# Mutating a minibinder against a bacterial DUF1851 protein

The target, a bacterial DUF1851 domain-containing protein: MAPLDWDHLFVDASRLDMERIVEPWNGLVHGPIRPIGMSMFGDVYFDRSDGVVARIDVLEGGVVPVADDRAHFRRLMNTPEWARDALLIEGVALLHQRGIVPGAGECYAFAPHPIFTGSINWDHVMLLSPVVWHSICAQSLRASSRAS

The starting binder, 86 residues long: PAALRILASLASSSSSDGYSREEWRRLIAELEKEADDDEEVADLLRLARSYFARSSELSPATMRAFLRALASVLSSSLRRRLRRRR

The binder meets the target mainly through its third and fourth helices. The site is largely hydrophobic, running from the target's Ala111, Pro112 and Phe116 across Met126 and Leu128 to Val132 and Ile136. The target's Arg20, Ser129 and Gln139 offer polar partners.

Every structure and binding effect described here comes from computation, not measurement. Each step mutates the current lead, the best binder so far, and is compared with it.

## Step 1

Q: What happens with glutamate in place of Leu44, glutamine in place of Arg54, histidine in place of Phe66 and lysine in place of Arg80?

A: Predicted affinity is far lower, and the starting design stays. Leu44 ordinarily rests on the target's Val132 and Ile136, while Arg54 hydrogen-bonds to the target backbone at Asp123. The variant cannot be placed reliably, so its contacts are unknown. Putting charge on a hydrophobic patch is one plausible cause.

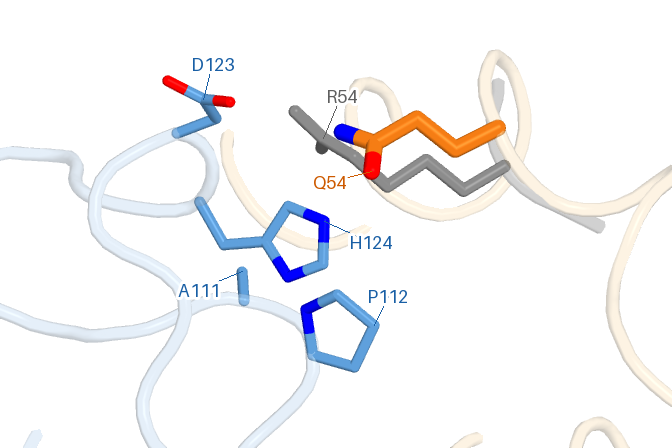
Glutamine (orange) in place of Arg54 (gray), overlaid on the earlier pose, with target Ala111, Pro112, Asp123 and His124 in blue. In every panel, a dashed line is a polar contact in that particular model; some don't hold up in repeat predictions, and the text doesn't count them.

## Step 2

Q: What does glutamate in place of Leu44 do alone?

A: It causes a large predicted loss and is dropped. Again no dependable binding arrangement emerges. The target's Val132 and Ile136 offer a carboxylate nothing to replace the water it would shed, which probably explains why this single mutation is so costly.

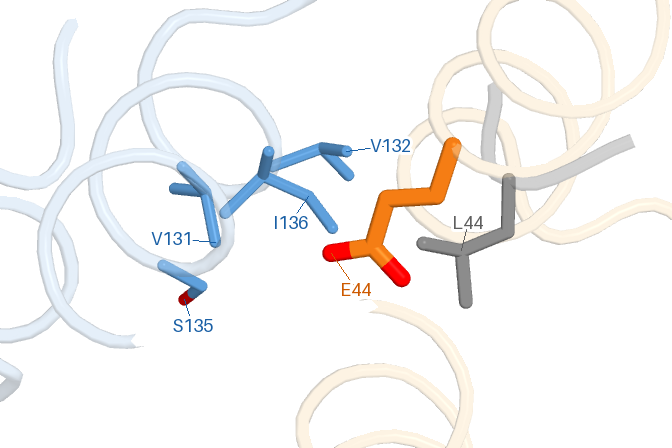
Glutamate in place of Leu44, overlaid on the earlier pose near target Val132 and Ile136.

## Step 3

Q: How does alanine in place of Asp43 fare?

A: Predicted affinity is about the same, so aspartate stays. Alanine still touches the target's Val132 but gives up contact with Leu128 and hydrogen bonding with Ser129. Elsewhere, binder Phe66 settles against target Ile136. The lost bonds may be worth little over bonds to water, or the new packing may offset them.

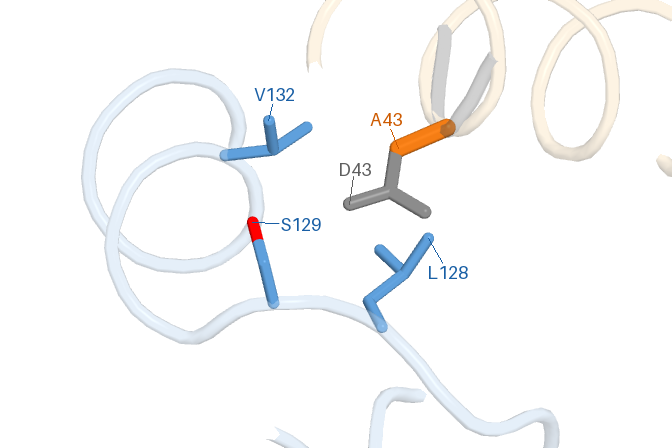
Alanine in place of Asp43, with target Leu128, Ser129 and Val132.

## Step 4

Q: What about asparagine in place of Leu58, in the loop between the binding helices?

A: The variant is predicted to bind far more weakly and is set aside. Leucine lies against the target's Pro112, which asparagine only grazes. Binder Tyr51 also leaves target Phe116, and binder Arg54 loses its backbone hydrogen bond to target Asp123. A nonpolar side chain on the proline ring seems to steady this end of the interface.

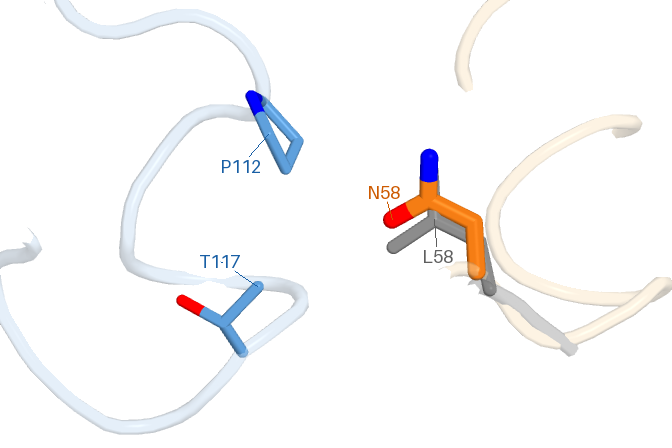
Asparagine in place of Leu58, beside target Pro112 and Thr117.

## Step 5

Q: What follows from asparagine in place of Leu47, arginine in place of Thr62, and isoleucine in place of both Leu70 and Val73?

A: A large predicted loss follows, and none is kept. In the current lead, Leu47 and Val73 both meet the target's Ile136, and Thr62 meets its Phe116. The variant has no trustworthy modelled complex. Asparagine and arginine may suit these nonpolar partners poorly, though no one mutation can be blamed.

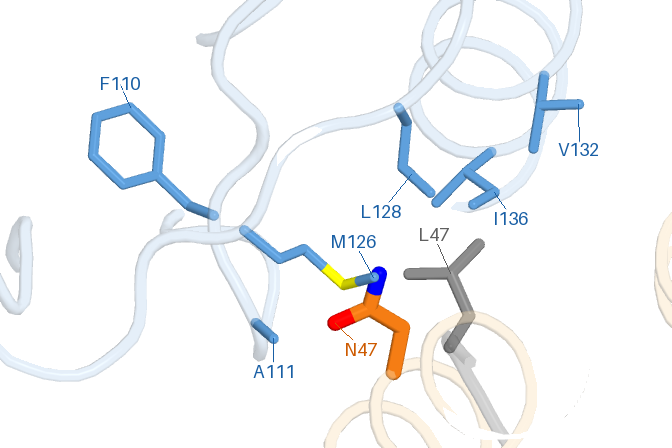
Asparagine in place of Leu47, among target Ala111, Met126, Leu128 and Ile136.

## Step 6

Q: What is the effect of alanine in place of Ser50, in the third helix?

A: This design is predicted to bind more tightly and becomes the current lead. Serine hydrogen-bonds to the target backbone at Ala111, whereas alanine just brushes the target's Ala111 and Met126. The contacts alone do not explain the gain. Alanine favors helices and has no hydroxyl to strip of water, which may outweigh the lost bond.

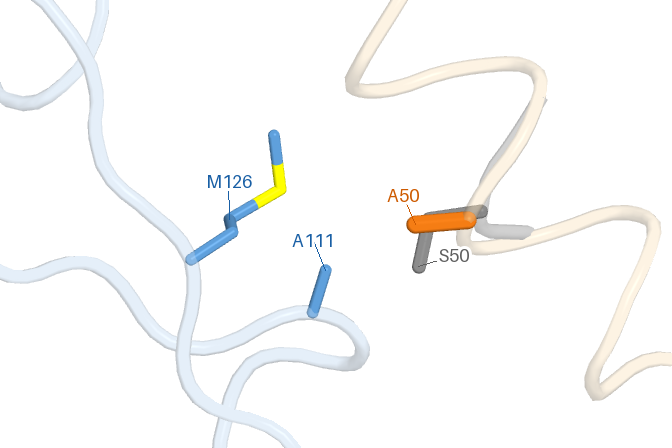
Alanine in place of Ser50, with target Ala111 and Met126.

## Step 7

Q: How does the binder respond to asparagine in place of Ser77, in the fourth helix?

A: Predicted binding is essentially unchanged, and serine remains. Neither side chain makes lasting contact with the target, so a swap of small polar residues plausibly matters little. Binder Ser72 gains a hydrogen bond to target Gln139 and binder Arg84 is no longer near target Arg20, without evident benefit.

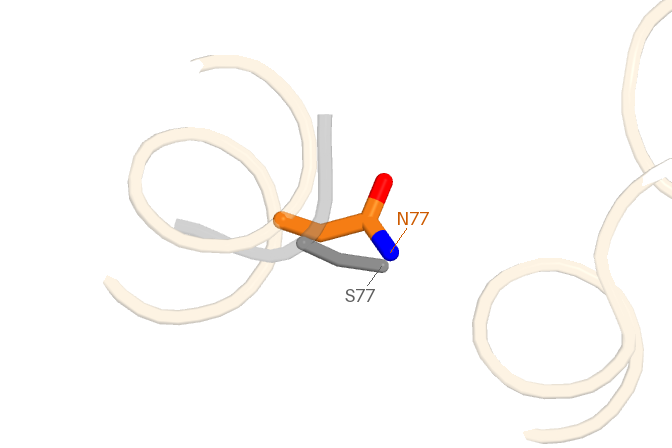
Asparagine in place of Ser77, with no target residue near enough to draw.

## Step 8

Q: What comes of methionine in place of Val41, glycine in place of Glu57, threonine in place of Leu58 and glutamate in place of Ala61?

A: Predicted affinity is much lower, so the current lead stands. Of the original four, only Leu58 sits firmly on the target, at Pro112, and threonine loses that contact. Binder Tyr51 leaves target Phe116, echoing step 4. That casts suspicion on position 58, although glycine could also loosen the end of the third helix.

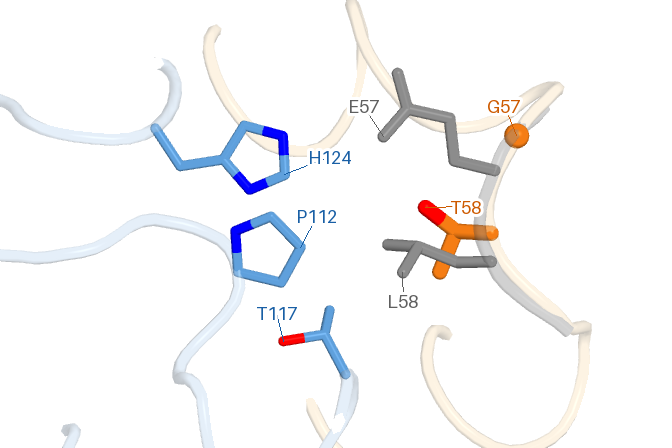
Threonine in place of Leu58 and glycine in place of Glu57, near target Pro112, Thr117 and His124.

## Step 9

Q: What about phenylalanine in place of both Glu40 and Tyr51, with glutamate in place of both Arg46 and Ala65?

A: The set brings a large predicted loss and is discarded. No reliable complex is found. The mutations remove the charge that pairs Glu40 with the target's Arg20, replace the arginine that hydrogen-bonds to its Leu127 backbone, and put an acid where Ala65 meets its Phe116. Any of these could contribute.

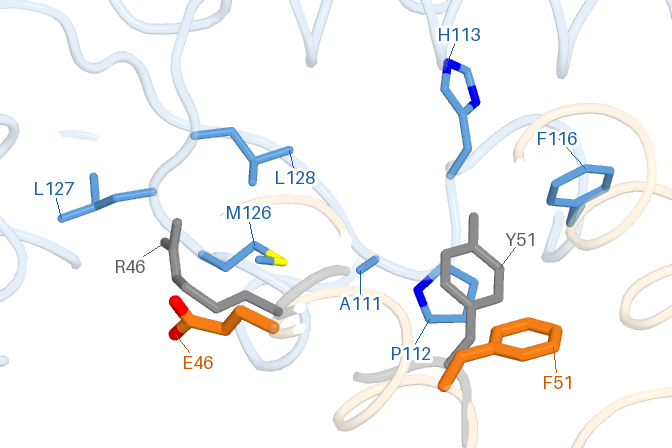
Phenylalanine in place of Tyr51 and glutamate in place of Arg46, overlaid on the earlier pose near target His113, Phe116, Met126 and Leu127.

## Step 10

Q: How do threonine in place of Leu44, tyrosine in place of Arg46, and phenylalanine in place of both Leu47 and Arg80 perform?

A: The variant is predicted to bind much more weakly and goes no further. Phe47 reaches beyond leucine's partner, target Ile136, to Ala111, Met126, Leu128 and Trp133. However, Thr44 scarcely reaches target Val132, and binder positions 46 and 51 lose their hydrogen bonds to the target backbone. The larger ring may make its contacts at its neighbors' expense, but it is not tested alone.

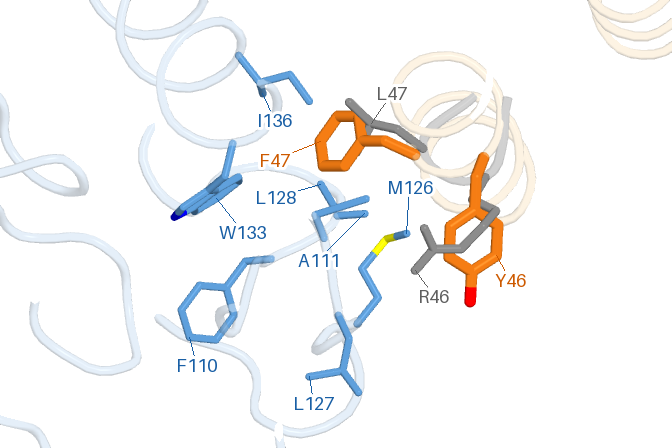
Phenylalanine in place of Leu47 and tyrosine in place of Arg46, with target Met126, Leu128, Trp133 and Ile136.

## Step 11

Q: What results from methionine in place of Leu44, aspartate in place of Ala69, lysine in place of Leu70 and glutamate in place of Val73?

A: Predicted affinity falls steeply, and the current lead is retained. Its Ala69 and Val73 lie along the target helix bearing Ser135, Ile136 and Gln139. How the variant would sit is uncertain, but turning three nonpolar residues of the fourth helix into charged ones probably spoils that close fit.

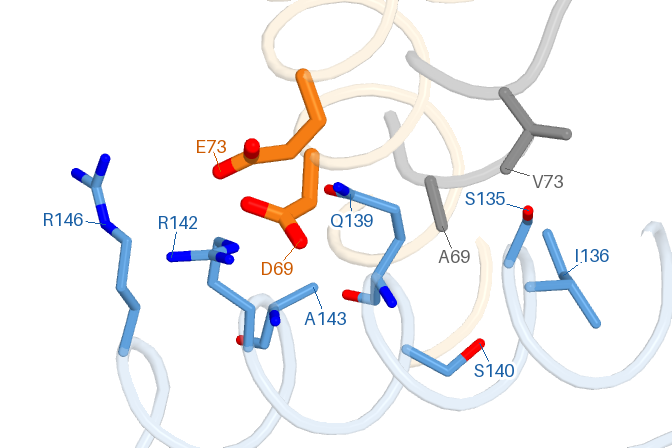
Glutamate in place of Val73 and aspartate in place of Ala69, overlaid on the earlier pose near target Ser135, Ile136 and Gln139.

## Step 12

Q: What does leucine in place of Tyr51 do?

A: Predicted affinity holds about level, and tyrosine stays. Leucine keeps contact with the target's Ala111 and Pro112 but loses Phe116 and the hydrogen bond to the His113 backbone. Among other adjustments, binder Leu47 picks up target Met126 and Leu128. Hydrophobic coverage may matter more here than the ring or hydroxyl.

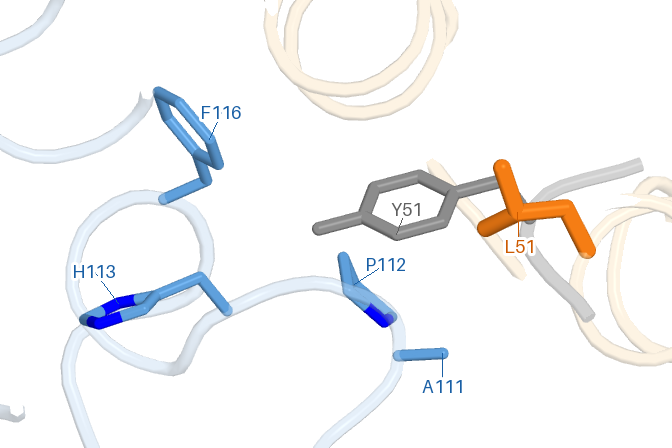
Leucine in place of Tyr51, with target Ala111, Pro112, His113 and Phe116.

## Step 13

Q: What happens with leucine in place of Glu40, lysine in place of both Tyr51 and Arg54, and glutamine in place of Thr62?

A: There is a large predicted loss, and all four are dropped. The variant finds no convincing position on the target. Unlike the leucine of step 12, lysine at 51 brings charge toward the target's Pro112 and Phe116, a possible cause. Leucine at 40 also cannot form a salt bridge with target Arg20.

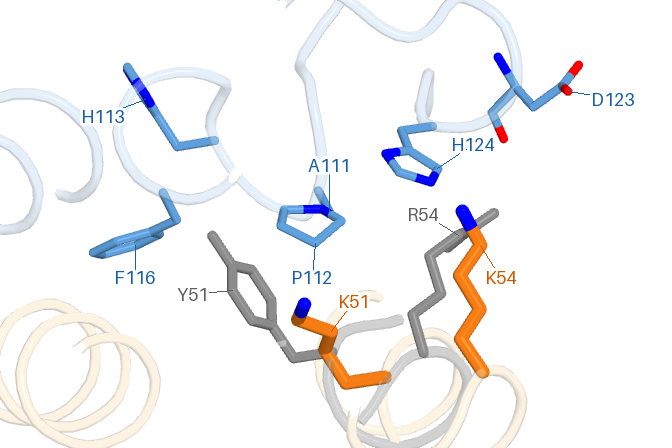
Lysine in place of Tyr51 and Arg54, overlaid on the earlier pose near target Pro112, Phe116, Asp123 and His124.

## Step 14

Q: How does leucine in place of Thr62, early in the fourth helix, fare?

A: It is predicted to bind more weakly, so threonine remains. Both side chains rest on the target's Phe116. Farther away, binder Leu44 loses target Val132 while binder Ser72 gains a hydrogen bond to target Gln139. The local contacts give no clear reason, though extra bulk may alter how the helices seat.

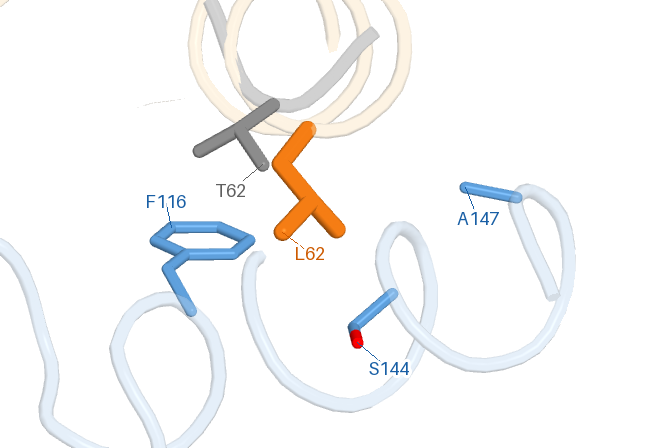
Leucine in place of Thr62, with target Phe116, Ser144 and Ala147.

## Step 15

Q: What comes of arginine in place of both Glu39 and Ala61, valine in place of Leu47 and aspartate in place of Ser72?

A: The result is a predicted gain, and all four join Ala50 in the current lead. Positions 39 and 61 previously lack steady contacts. Now Arg39 forms a salt bridge with target Glu106, and Arg61 lies on target Ala143, albeit near the like charge of Arg146. Val47 keeps target Ile136 and adds Leu128, while Asp72 hydrogen-bonds to target Gln139, which serine simply touches.

Replacing an acid with a base near target Glu106 is an appealing explanation, but the credit belongs to the group.

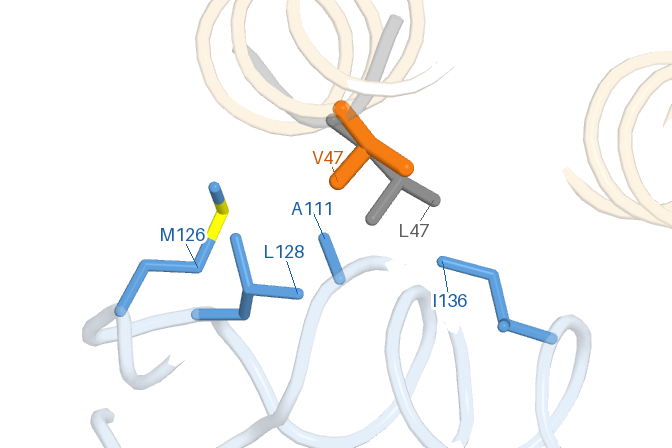
Valine in place of Leu47, among target Ala111, Met126, Leu128 and Ile136.

## Step 16

Q: What about phenylalanine in place of Asp43, valine in place of Leu44, tyrosine in place of Arg46 and isoleucine in place of Tyr51?

A: Binding is predicted to be far weaker, and the set is rejected. Asp43, Arg46 and Tyr51 hydrogen-bond to the target backbone at Ser129, Leu127 and His113, respectively. The variant's placement is too uncertain to show new contacts. Single mutations at 43 and 51 are tolerated in earlier steps, so the trouble may be cumulative or lie in the new shapes.

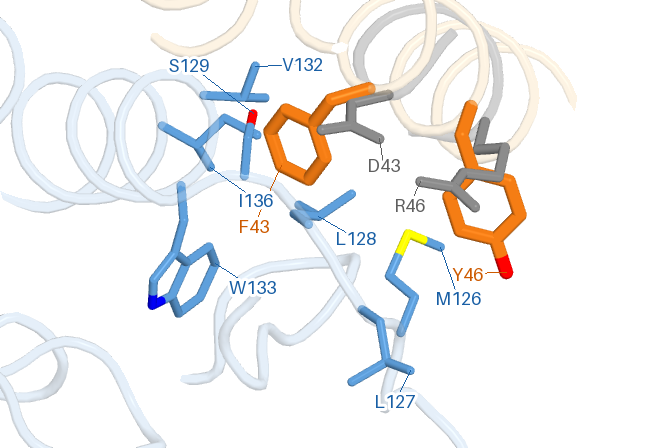
Phenylalanine in place of Asp43 and tyrosine in place of Arg46, overlaid on the earlier pose near target Leu127, Leu128, Ser129 and Val132.

## Step 17

Q: What is the effect of tyrosine in place of Arg39, lysine in place of Arg61, arginine in place of Ala65 and proline in place of Arg80?

A: Predicted affinity drops sharply, leaving the current lead in place. The binder shifts, losing the salt bridges from positions 39 and 80 to the target's Glu106 and Asp17. Arg65 presses on target Phe116, while Lys61 holds no contact. Lost charge pairs, crowding at 65 and a proline in the fourth helix are all plausible causes.

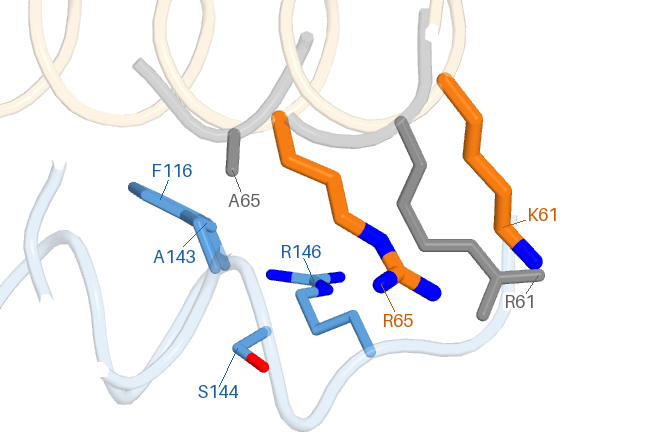
Arginine in place of Ala65 and lysine in place of Arg61, with the old binder overlaid on the new pose near target Phe116, Ala143 and Arg146.

## Step 18

Q: What does asparagine in place of Phe66 do?

A: It produces a large predicted loss and is not kept. Phenylalanine lies against the target's Ile136, whereas asparagine meets its Phe116 in a displaced complex. Binder Arg39 no longer packs against target Glu106, and binder Tyr51 loses its hydrogen bond to target His113. New hydrogen bonds from binder Arg54 and Glu57 do not compensate. The ring probably helps brace the binding helices.

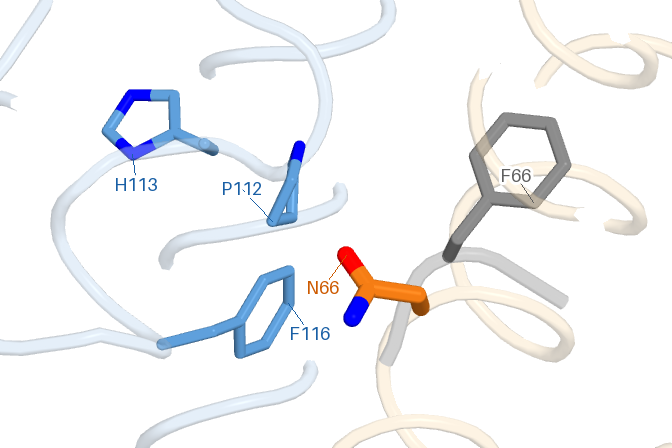
Asparagine in place of Phe66, with the old binder overlaid on the new pose near target Pro112, His113 and Phe116.

## Step 19

Q: How does leucine in place of Ala11, in the first helix, fare?

A: Predicted affinity is lower, so alanine stays. Neither residue steadily touches the target. Binder Ser76 loses a hydrogen bond to target Glu23, and the backbone of binder Ala69 gains one to target Ser135. These changes hardly explain the loss; the bigger side chain may disturb the binder's own packing.

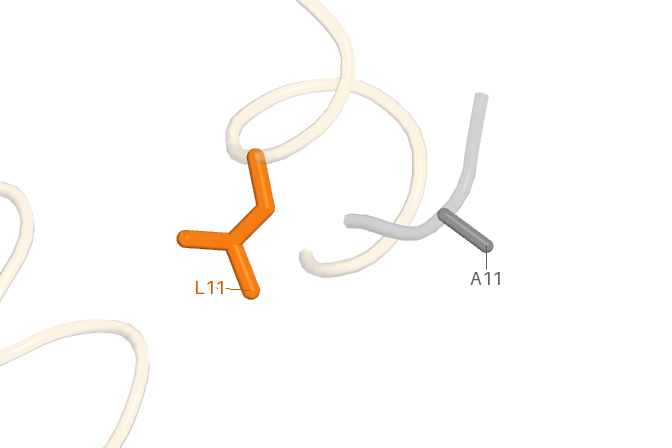
Leucine in place of Ala11, with the old binder overlaid on the new pose and no target residue near enough to draw.

## The best design and what the target wants

The best design comes from step 15. It carries alanine in place of Ser50, arginine in place of Glu39 and Ala61, valine in place of Leu47 and aspartate in place of Ser72. It is predicted to bind more tightly than the start, and its interface is modelled with confidence.

Its sequence: PAALRILASLASSSSSDGYSREEWRRLIAELEKEADDDREVADLLRVARAYFARSSELSPRTMRAFLRALADVLSSSLRRRLRRRR

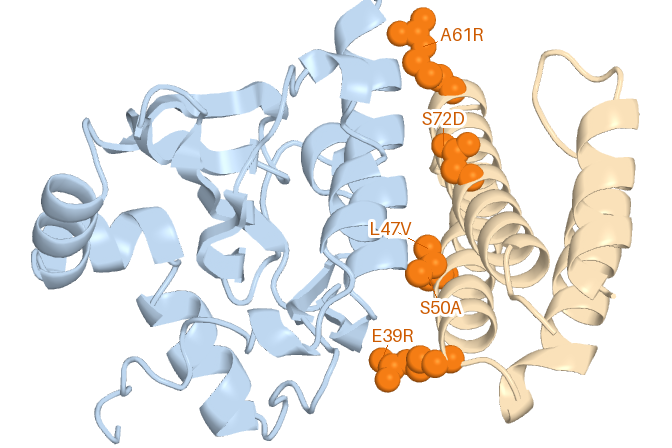
The final complex, with the target pale blue, the binder pale orange and side chains that differ from the start as orange spheres.

The predictions favor a hydrophobic center. The clearest evidence is for binder Leu44 on target Val132, Leu58 on target Pro112 and Phe66 on target Ile136, where single polar or charged replacements each bring a large predicted loss. Nearby, the binder does well with valine or leucine at 47, alanine at 50, tyrosine or leucine at 51, threonine at 62 and compact nonpolar residues at 65, 69 and 73.

Around that center, the favored design pairs opposite charges: Arg39 with target Glu106, Glu40 with target Arg20, Arg79 with target Glu23 and Arg80 with target Asp17. Binder Arg46 and Asp72 add hydrogen bonds, although none of these polar contacts is tested alone.

The predictions argue against putting charged or polar residues at the hydrophobic anchors, and against adding bulk at binder positions 11 and 62. They favor side chains that fit the site over those that simply touch more of it.